Interviewer: The target is a putative Fe-Mo cluster-binding NifX family protein from Anaeroplasma.

Target sequence: MRIAVPYDRGRIDPHFGHCASMVVFDTDDEKILGKMTIPCQGSGHEYMTSLLKKLKVEVVICGNMGKPAIQRLREANIRIYMGLSGSPENSIIAFLEGSLESFNTAKLDLSLMEDDCNCGH

Starting minibinder sequence: SKQKKKIKRMLRFLELLYDLNEDDEDVKEFYKFFKKEANKDSDVEKLRKRFEAFVEKFEENGEVDMELYEED

Computed backbone of the complex, before any changes:
Amino acid sequence: MRIAVPYDRGRIDPHFGHCASMVVFDTDDEKILGKMTIPCQGSGHEYMTSLLKKLKVEVVICGNMGKPAIQRLREANIRIYMGLSGSPENSIIAFLEGSLESFNTAKLDLSLMEDDCNCGH
Amino acid sequence: SKQKKKIKRMLRFLELLYDLNEDDEDVKEFYKFFKKEANKDSDVEKLRKRFEAFVEKFEENGEVDMELYEED
């Protein structure tokens, strides 16, 4: 499974649309098999979602993400876990254990977000 | 087997590098070579050394940073 995390100097970057790097983890059902840290050559939700689609990413684990990015990733069948910080590896392990489901955005009603989070992260 | 898992990890990593660098002829050629050799009863340590040598040039150029995790 390929899991992408916005990345800055060992930590989850809270800004999905403006992170300097993206780390892509390759996992099986239980553990991390490897990772590739990729410098971002652009910014914004269109660039970032296009990168993740190109890399055939299945899951994104991030801090904050704006409505346009969520919409684009859902259309690409990319699952989104939002509201995480700190070590990317710890969040990956928690995801594999099934401990991140409270951060899962699959049931988030985007019409309710329009007033609360209008960030272009 | 442990050896098959190692080859599978390296192949999956090359697939990611290939997806990132679709226009790079060297990546394309090495991916095809490694995939062919991975389907044979090839010497795992020889393949690992060739994999590491190939990946090192991307790391040296700062294009990516890569890490394979060990399995016991």

All structures and binding effects discussed here are predicted by computation rather than measured.

What does the first trial give, with glutamate in place of the binder's Leu16?

Designer: It comes out far behind the starting design in the prediction. Leu16, on the binder's first helix, rests against the target's Arg2, Val24, Met36 and Leu55. With glutamate there is no reliable bound structure, plausibly because burying a charge in this largely hydrophobic patch is costly. The starting design remains the template, the best design so far.

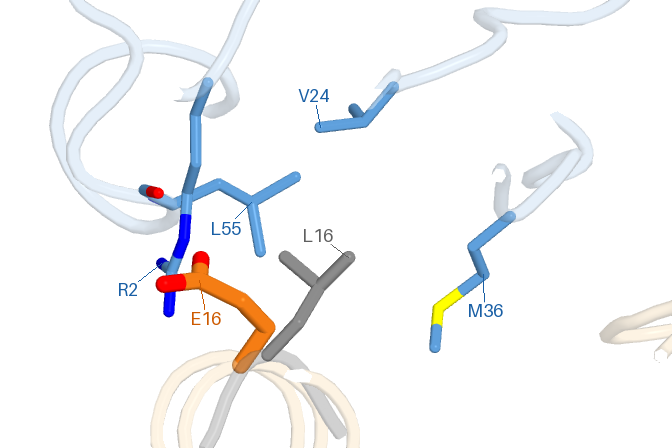
Glutamate (orange) in place of Leu16 (gray), overlaid on the earlier design's pose, with target Arg2, Val24, Met36 and Leu55 in blue. In every panel, a dashed line is a polar contact in that particular model; the text goes by what most predictions agree on, which may be fewer bonds.

Interviewer: What about asparagine in place of Arg12, together with tryptophan in place of Phe13?

Designer: The prediction puts this first-helix pair behind. Arg12 forms a salt bridge with target Asp26 and a hydrogen bond to the backbone of Thr27, whereas the shorter, neutral asparagine only grazes Asp26. Tryptophan keeps phenylalanine's contacts with target Lys35 and Met36 but loses Gly34, and binder Met66 leaves target Met36. Losing arginine's polar contacts may matter, but the two mutations' effects cannot be separated.

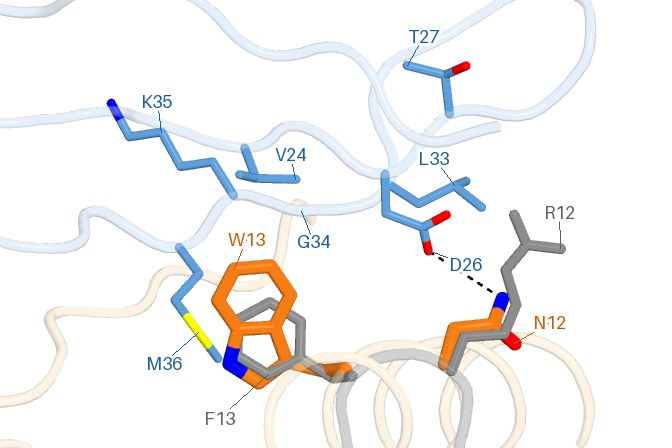
Asparagine in place of Arg12 and tryptophan in place of Phe13, near target Asp26, Thr27, Gly34, Lys35 and Met36.

Interviewer: And methionine in place of Val64, with lysine in place of Asp65?

Designer: These come out ahead in the prediction, and both enter the template. Loop position 64 still touches target Met36, and strand position 65 keeps its backbone hydrogen bond with target Thr37. Elsewhere, binder Asp19 gains contact with target Leu55, while binder Phe13 loses target Gly34 and Lys35, and binder Met66 loses target Met36. These shifts do not clearly explain the gain, and neither mutation can take the credit alone.

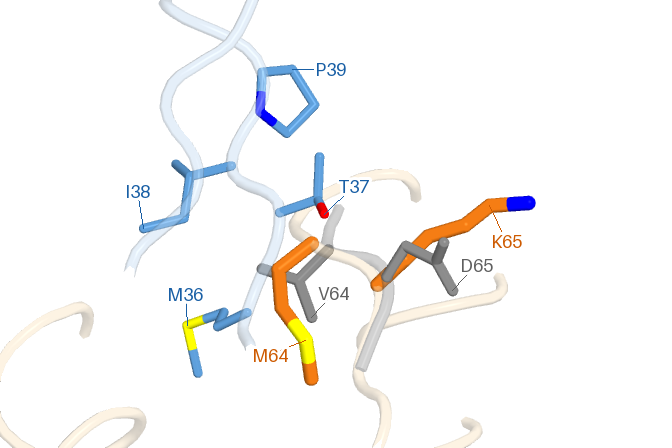
Methionine in place of Val64 and lysine in place of Asp65, beside target Met36, Thr37, Ile38 and Pro39.

Interviewer: How does isoleucine in place of Met66 fare?

Designer: It falls behind the new template in the prediction. Methionine at this strand position only brushes target Lys35, while isoleucine lies against target Met36. The helix contacts change too: binder Phe13 gains target Asp26, Gly34 and Lys35, but binder Leu17 loses target Met36, binder Asp19 loses target Leu55, and binder Leu20 loses its backbone hydrogen bond to target Lys54. Perhaps the branched side chain makes the helix sit less well.

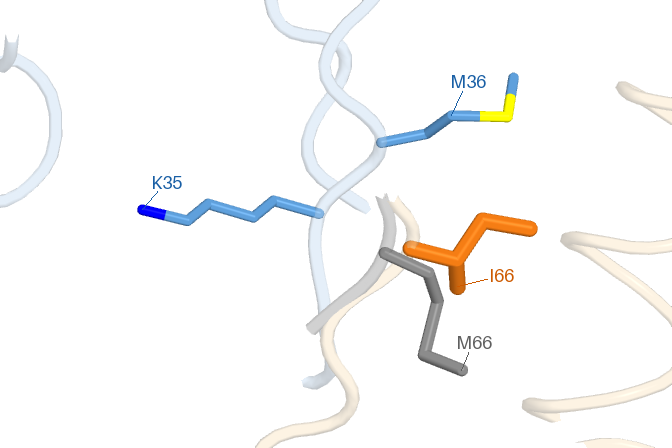
Isoleucine in place of Met66, with target Lys35 and Met36.

Interviewer: What happens with alanine in place of Phe13?

Designer: Alanine comes out ahead in the prediction and is carried forward. The phenylalanine ring touches target Met36, and alanine makes no lasting target contact. However, binder Leu20 and Met66 now reach Met36 as binder Leu17 loses it, and binder Glu71 gains a salt bridge with target Lys31. Removing the ring may let the surrounding side chains settle more comfortably.

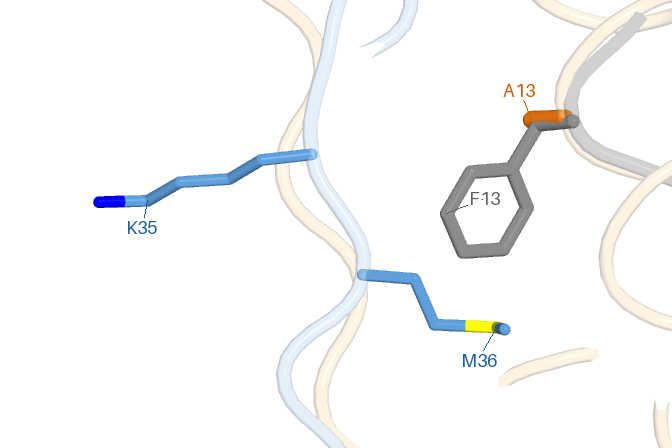
Alanine in place of Phe13, with target Lys35 and Met36.

Interviewer: What does lysine in place of Glu22 do?

Designer: It comes out about level in the prediction, so the template stays. This loop glutamate hardly meets target Lys54, and lysine puts a positive charge near target Lys56. Any repulsion appears to matter little, perhaps because water screens it.

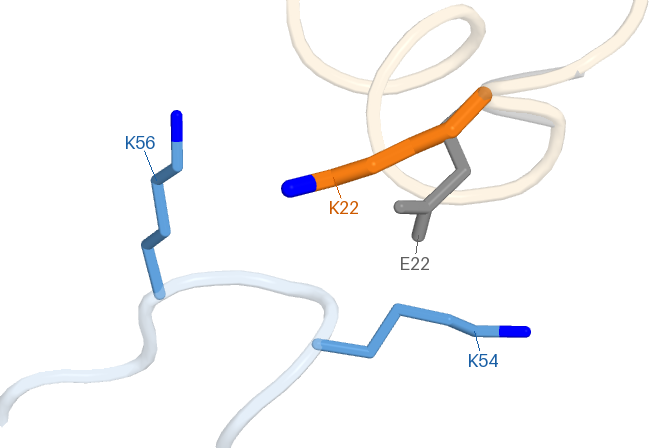
Lysine in place of Glu22, near target Lys54 and Lys56.

Interviewer: And tyrosine in place of Leu16?

Designer: That lands far behind in the prediction. On the target, tyrosine keeps Arg2, Val24 and Met36 and adds hydrogen bonds to the backbone of Phe25 and Asp26, but loses Leu55. Binder Met66 also loses target Met36. The new hydrogen bonds apparently cannot make up for a long, rigid ring fitting less well than leucine.

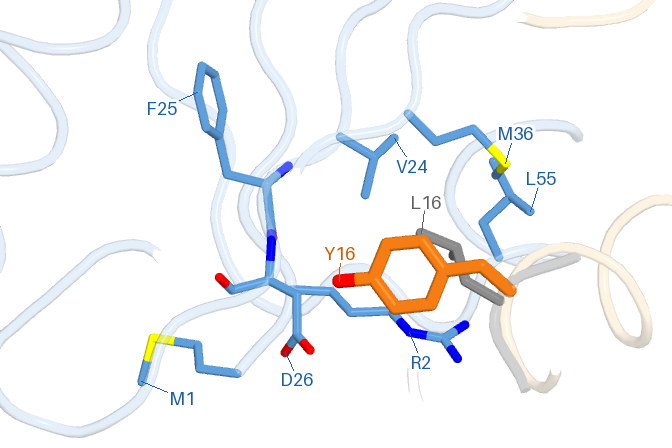
Tyrosine in place of Leu16, among target Arg2, Val24, Phe25, Asp26, Met36 and Leu55.

Interviewer: How about tyrosine in place of Leu20, plus asparagine in place of Tyr69?

Designer: The prediction has them roughly even with the template, and neither is kept. On the helix, Tyr20 preserves leucine's contacts with target Met36, Ile38 and Leu55 and the backbone hydrogen bond to Lys54. In the loop, Asn69 gives up target Gly34, Lys35 and a hydrogen bond to Glu89, but retains backbone pairing with Leu33 and adds a hydrogen bond to the backbone of Ile32. Binder Asp19 loses target Leu55, and binder Glu71 loses its salt bridge. What is preserved may be enough.

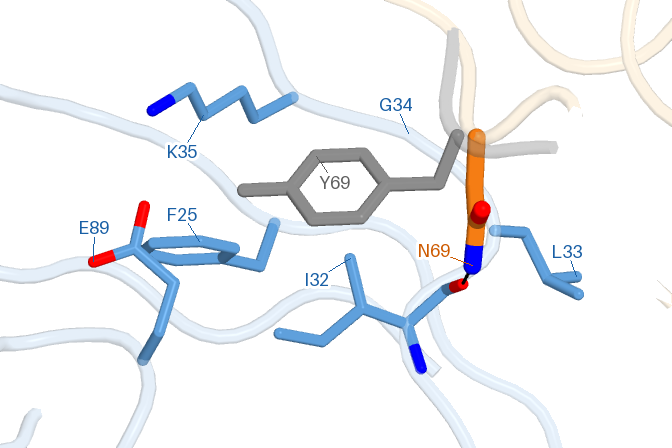
Asparagine in place of Tyr69, with target Ile32, Leu33, Gly34, Lys35 and Glu89.

Interviewer: Suppose tyrosine in place of Leu20 comes instead with leucine in place of Phe34?

Designer: This pair also comes out level in the prediction and is set aside. Tyr20 again reproduces leucine's contacts, and binder Asp19 again loses target Leu55. Binder position 34, on the second helix, has no consistent target contact with either side chain. Both trials suggest that position 20 has room for an aromatic ring.

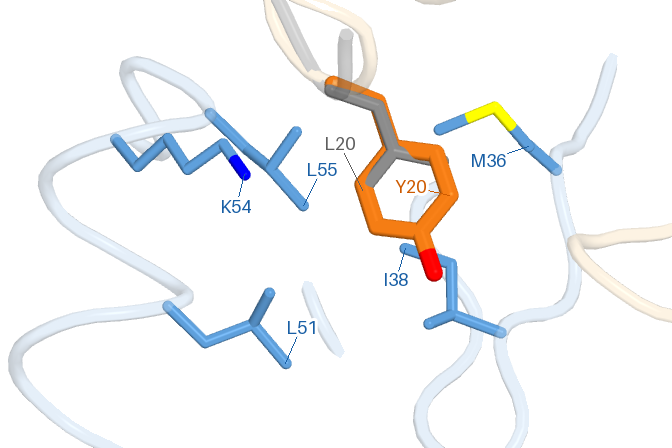
Tyrosine in place of Leu20, beside target Met36, Ile38, Leu51, Lys54 and Leu55.

Interviewer: What comes of isoleucine in place of Met66, combined with asparagine in place of Tyr69?

Designer: A near tie in the prediction, leaving the template unchanged. Ile66 touches target Met36 as methionine does, and Asn69 keeps the backbone pairing with target Leu33 while covering less surface. Among other shifts, binder Asp19 loses its salt bridge to target Arg2, and binder Arg12 gains a backbone hydrogen bond to that arginine, bringing like charges close. Isoleucine's earlier penalty is not evident, possibly because binder position 13 is now alanine, though Asn69 could also contribute.

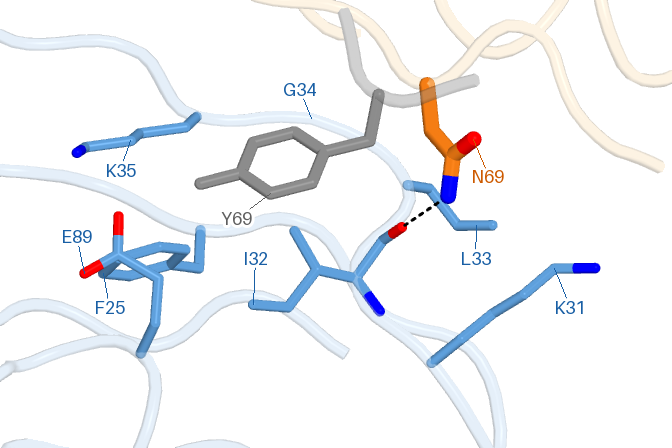
Asparagine in place of Tyr69, near target Lys31, Ile32, Leu33, Lys35 and Glu89.

Interviewer: And isoleucine in place of Leu11, with asparagine in place of Lys65?

Designer: They come out neither ahead nor behind in the prediction, and are not adopted. Helix position 11 stays clear of the target. Position 65 bonds to target Thr37 through its backbone, which probably explains why asparagine can stand in for lysine.

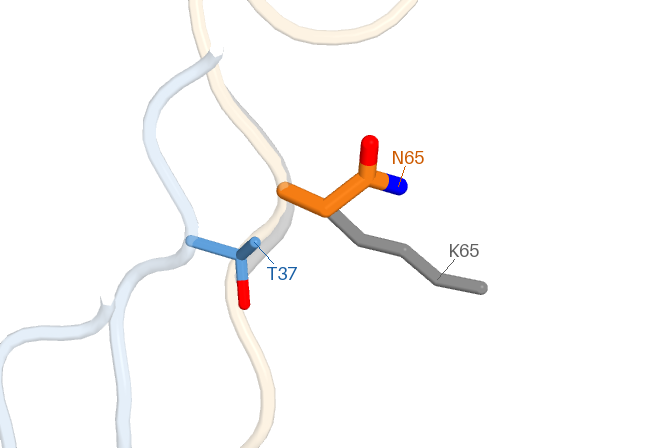
Asparagine in place of Lys65, opposite target Thr37.

Interviewer: What about glutamate in place of Asp19, along with histidine in place of Met64?

Designer: In the prediction, this variant drops far behind. In the template, Asp19 on the helix forms salt bridges with target Arg2 and Lys56, and binder Met64 leans on target Met36. The variant cannot be placed on the target with confidence. Glutamate's extra length might spoil the bridges, or the more polar histidine might suit Met36 poorly; either or both could be responsible.

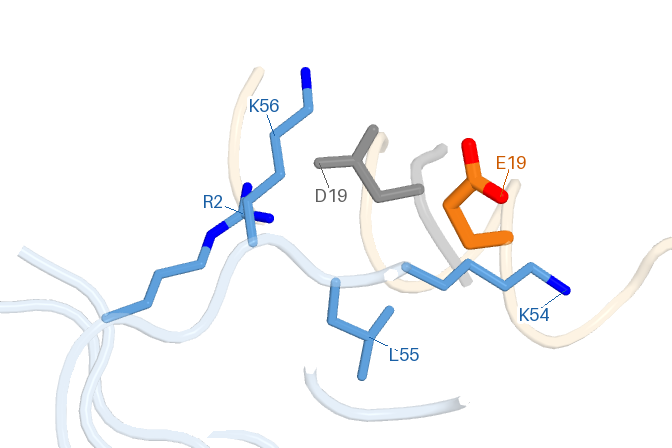
Glutamate in place of Asp19, with target Arg2, Lys54, Leu55 and Lys56.

Interviewer: How does asparagine in place of Tyr69 do by itself?

Designer: It runs about level in the prediction, so tyrosine stays. Contacts with target Gly34, Lys35 and Glu89 go, the backbone pairing with Leu33 holds, and a hydrogen bond to the backbone of Ile32 appears. Target Lys31 trades its salt bridge with binder Glu71 for a backbone hydrogen bond with binder Asp72. The ring seems dispensable when these backbone interactions are available.

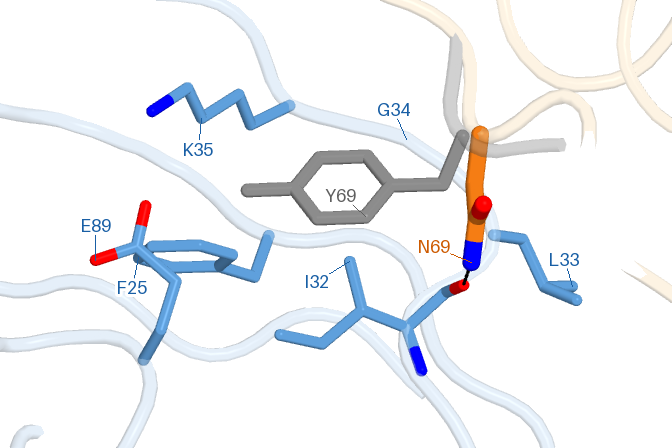
Asparagine in place of Tyr69, alongside target Ile32, Leu33, Gly34, Lys35 and Glu89.

Interviewer: And tryptophan in place of Leu16?

Designer: Tryptophan comes out behind in the prediction. It keeps target Arg2, Val24 and Met36 and spreads onto Phe25, Asp26, Gly34 and Lys35, yet misses Leu55. Binder Arg12 no longer lies snugly against target Asp26 and Leu33, and binder Met66 loses target Met36. The bulky ring touches more of the target, seemingly at its neighbors' expense.

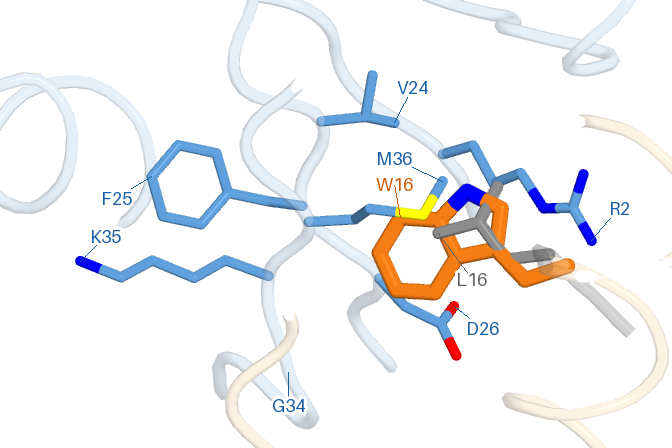
Tryptophan in place of Leu16, among target Arg2, Val24, Phe25, Asp26, Gly34, Lys35 and Met36.

Interviewer: What is the effect of valine in place of Leu11?

Designer: The two designs come out about even in the prediction, and leucine is retained. Neither side chain engages the target, so a smaller hydrophobic residue here probably leaves the interface undisturbed.

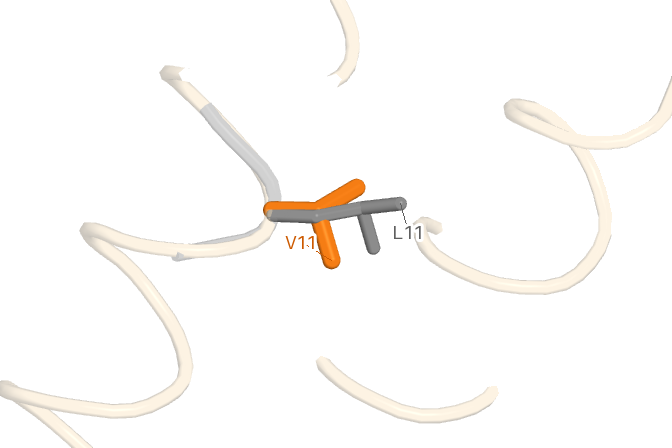
Valine in place of Leu11, with no target residue near enough to be drawn.

Interviewer: And aspartate in place of Leu16?

Designer: The prediction leaves it far behind. Aspartate forms a salt bridge with target Arg2 and still touches Met36, but loses Val24 and Leu55. Binder Arg12 also loses its salt bridge with target Asp26 and sits near the like charge of Arg2, although binder Arg9 gains a hydrogen bond to the backbone of target Leu33. As with glutamate, a charge appears to be a poor substitute for leucine's hydrophobic fit.

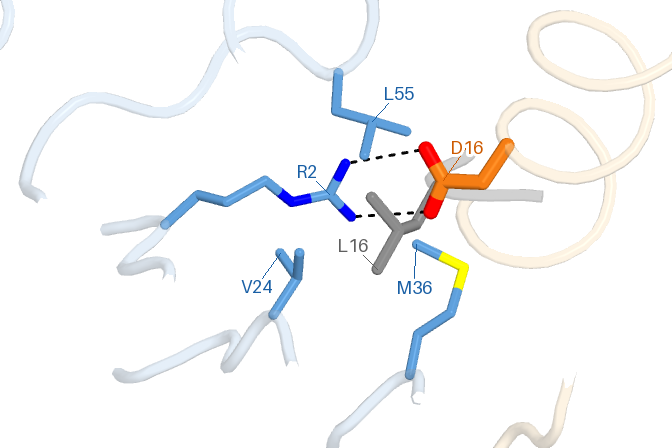
Aspartate in place of Leu16, with target Arg2, Val24, Met36 and Leu55.

Interviewer: How does leucine in place of Met66 compare?

Designer: It comes out on a par with the template in the prediction, and is not kept. Leucine takes over methionine's contact with target Met36, while binder Leu20 loses its own. A hydrophobic side chain of similar size seems to serve equally well.

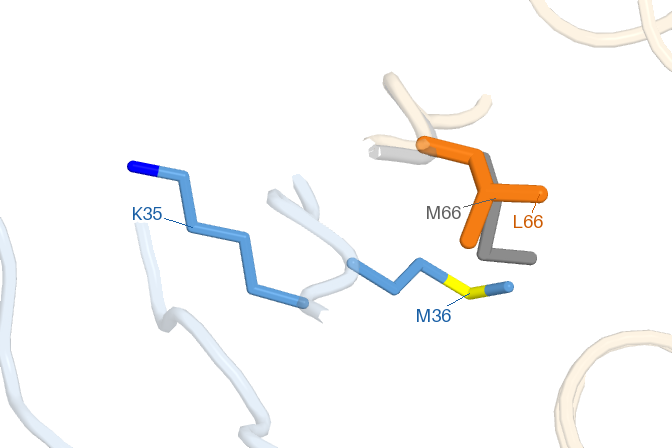
Leucine in place of Met66, beside target Lys35 and Met36.

Interviewer: Which design is best overall?

Designer: The one with alanine in place of Phe13, methionine in place of Val64 and lysine in place of Asp65. It comes out far ahead of the starting design in the prediction, with a confidently modelled interface.

Final sequence: SKQKKKIKRMLRALELLYDLNEDDEDVKEFYKFFKKEANKDSDVEKLRKRFEAFVEKFEENGEMKMELYEED

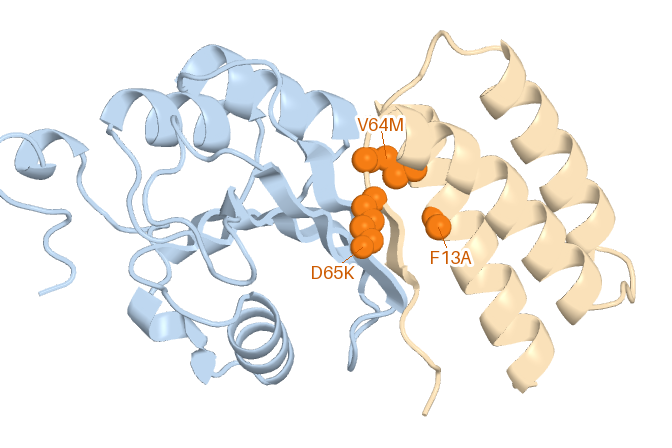
The whole final complex, with the target pale blue, the binder pale orange and the side chains that differ from the start as orange spheres.

Interviewer: So what does this target want from a binder?

Designer: The predictions favor a helix covering the hydrophobic patch of target Val24, Met36, Ile38 and Leu55. At binder position 16 they prefer leucine to every alternative tried, while position 20 appears to accept leucine or tyrosine, and position 13 does better with small alanine than with phenylalanine. Salt bridges flank the patch, from binder Arg12 to target Asp26 and from binder Asp19 to target Arg2 and Lys56. Both binder residues look worth keeping, though each is changed only alongside another mutation.

Beside the helix, the favored design pairs the backbone of binder positions 65, 67 and 69 with target Thr37, Lys35 and Leu33, with some freedom of side chain at 65 and 69. Methionine at binder position 64 and methionine or leucine at 66 give hydrophobic cover to target Met36. The predictions argue against isoleucine at 66 while Phe13 is present, against combining glutamate at 19 with histidine at 64, and most consistently against an acidic or bulky aromatic side chain at 16.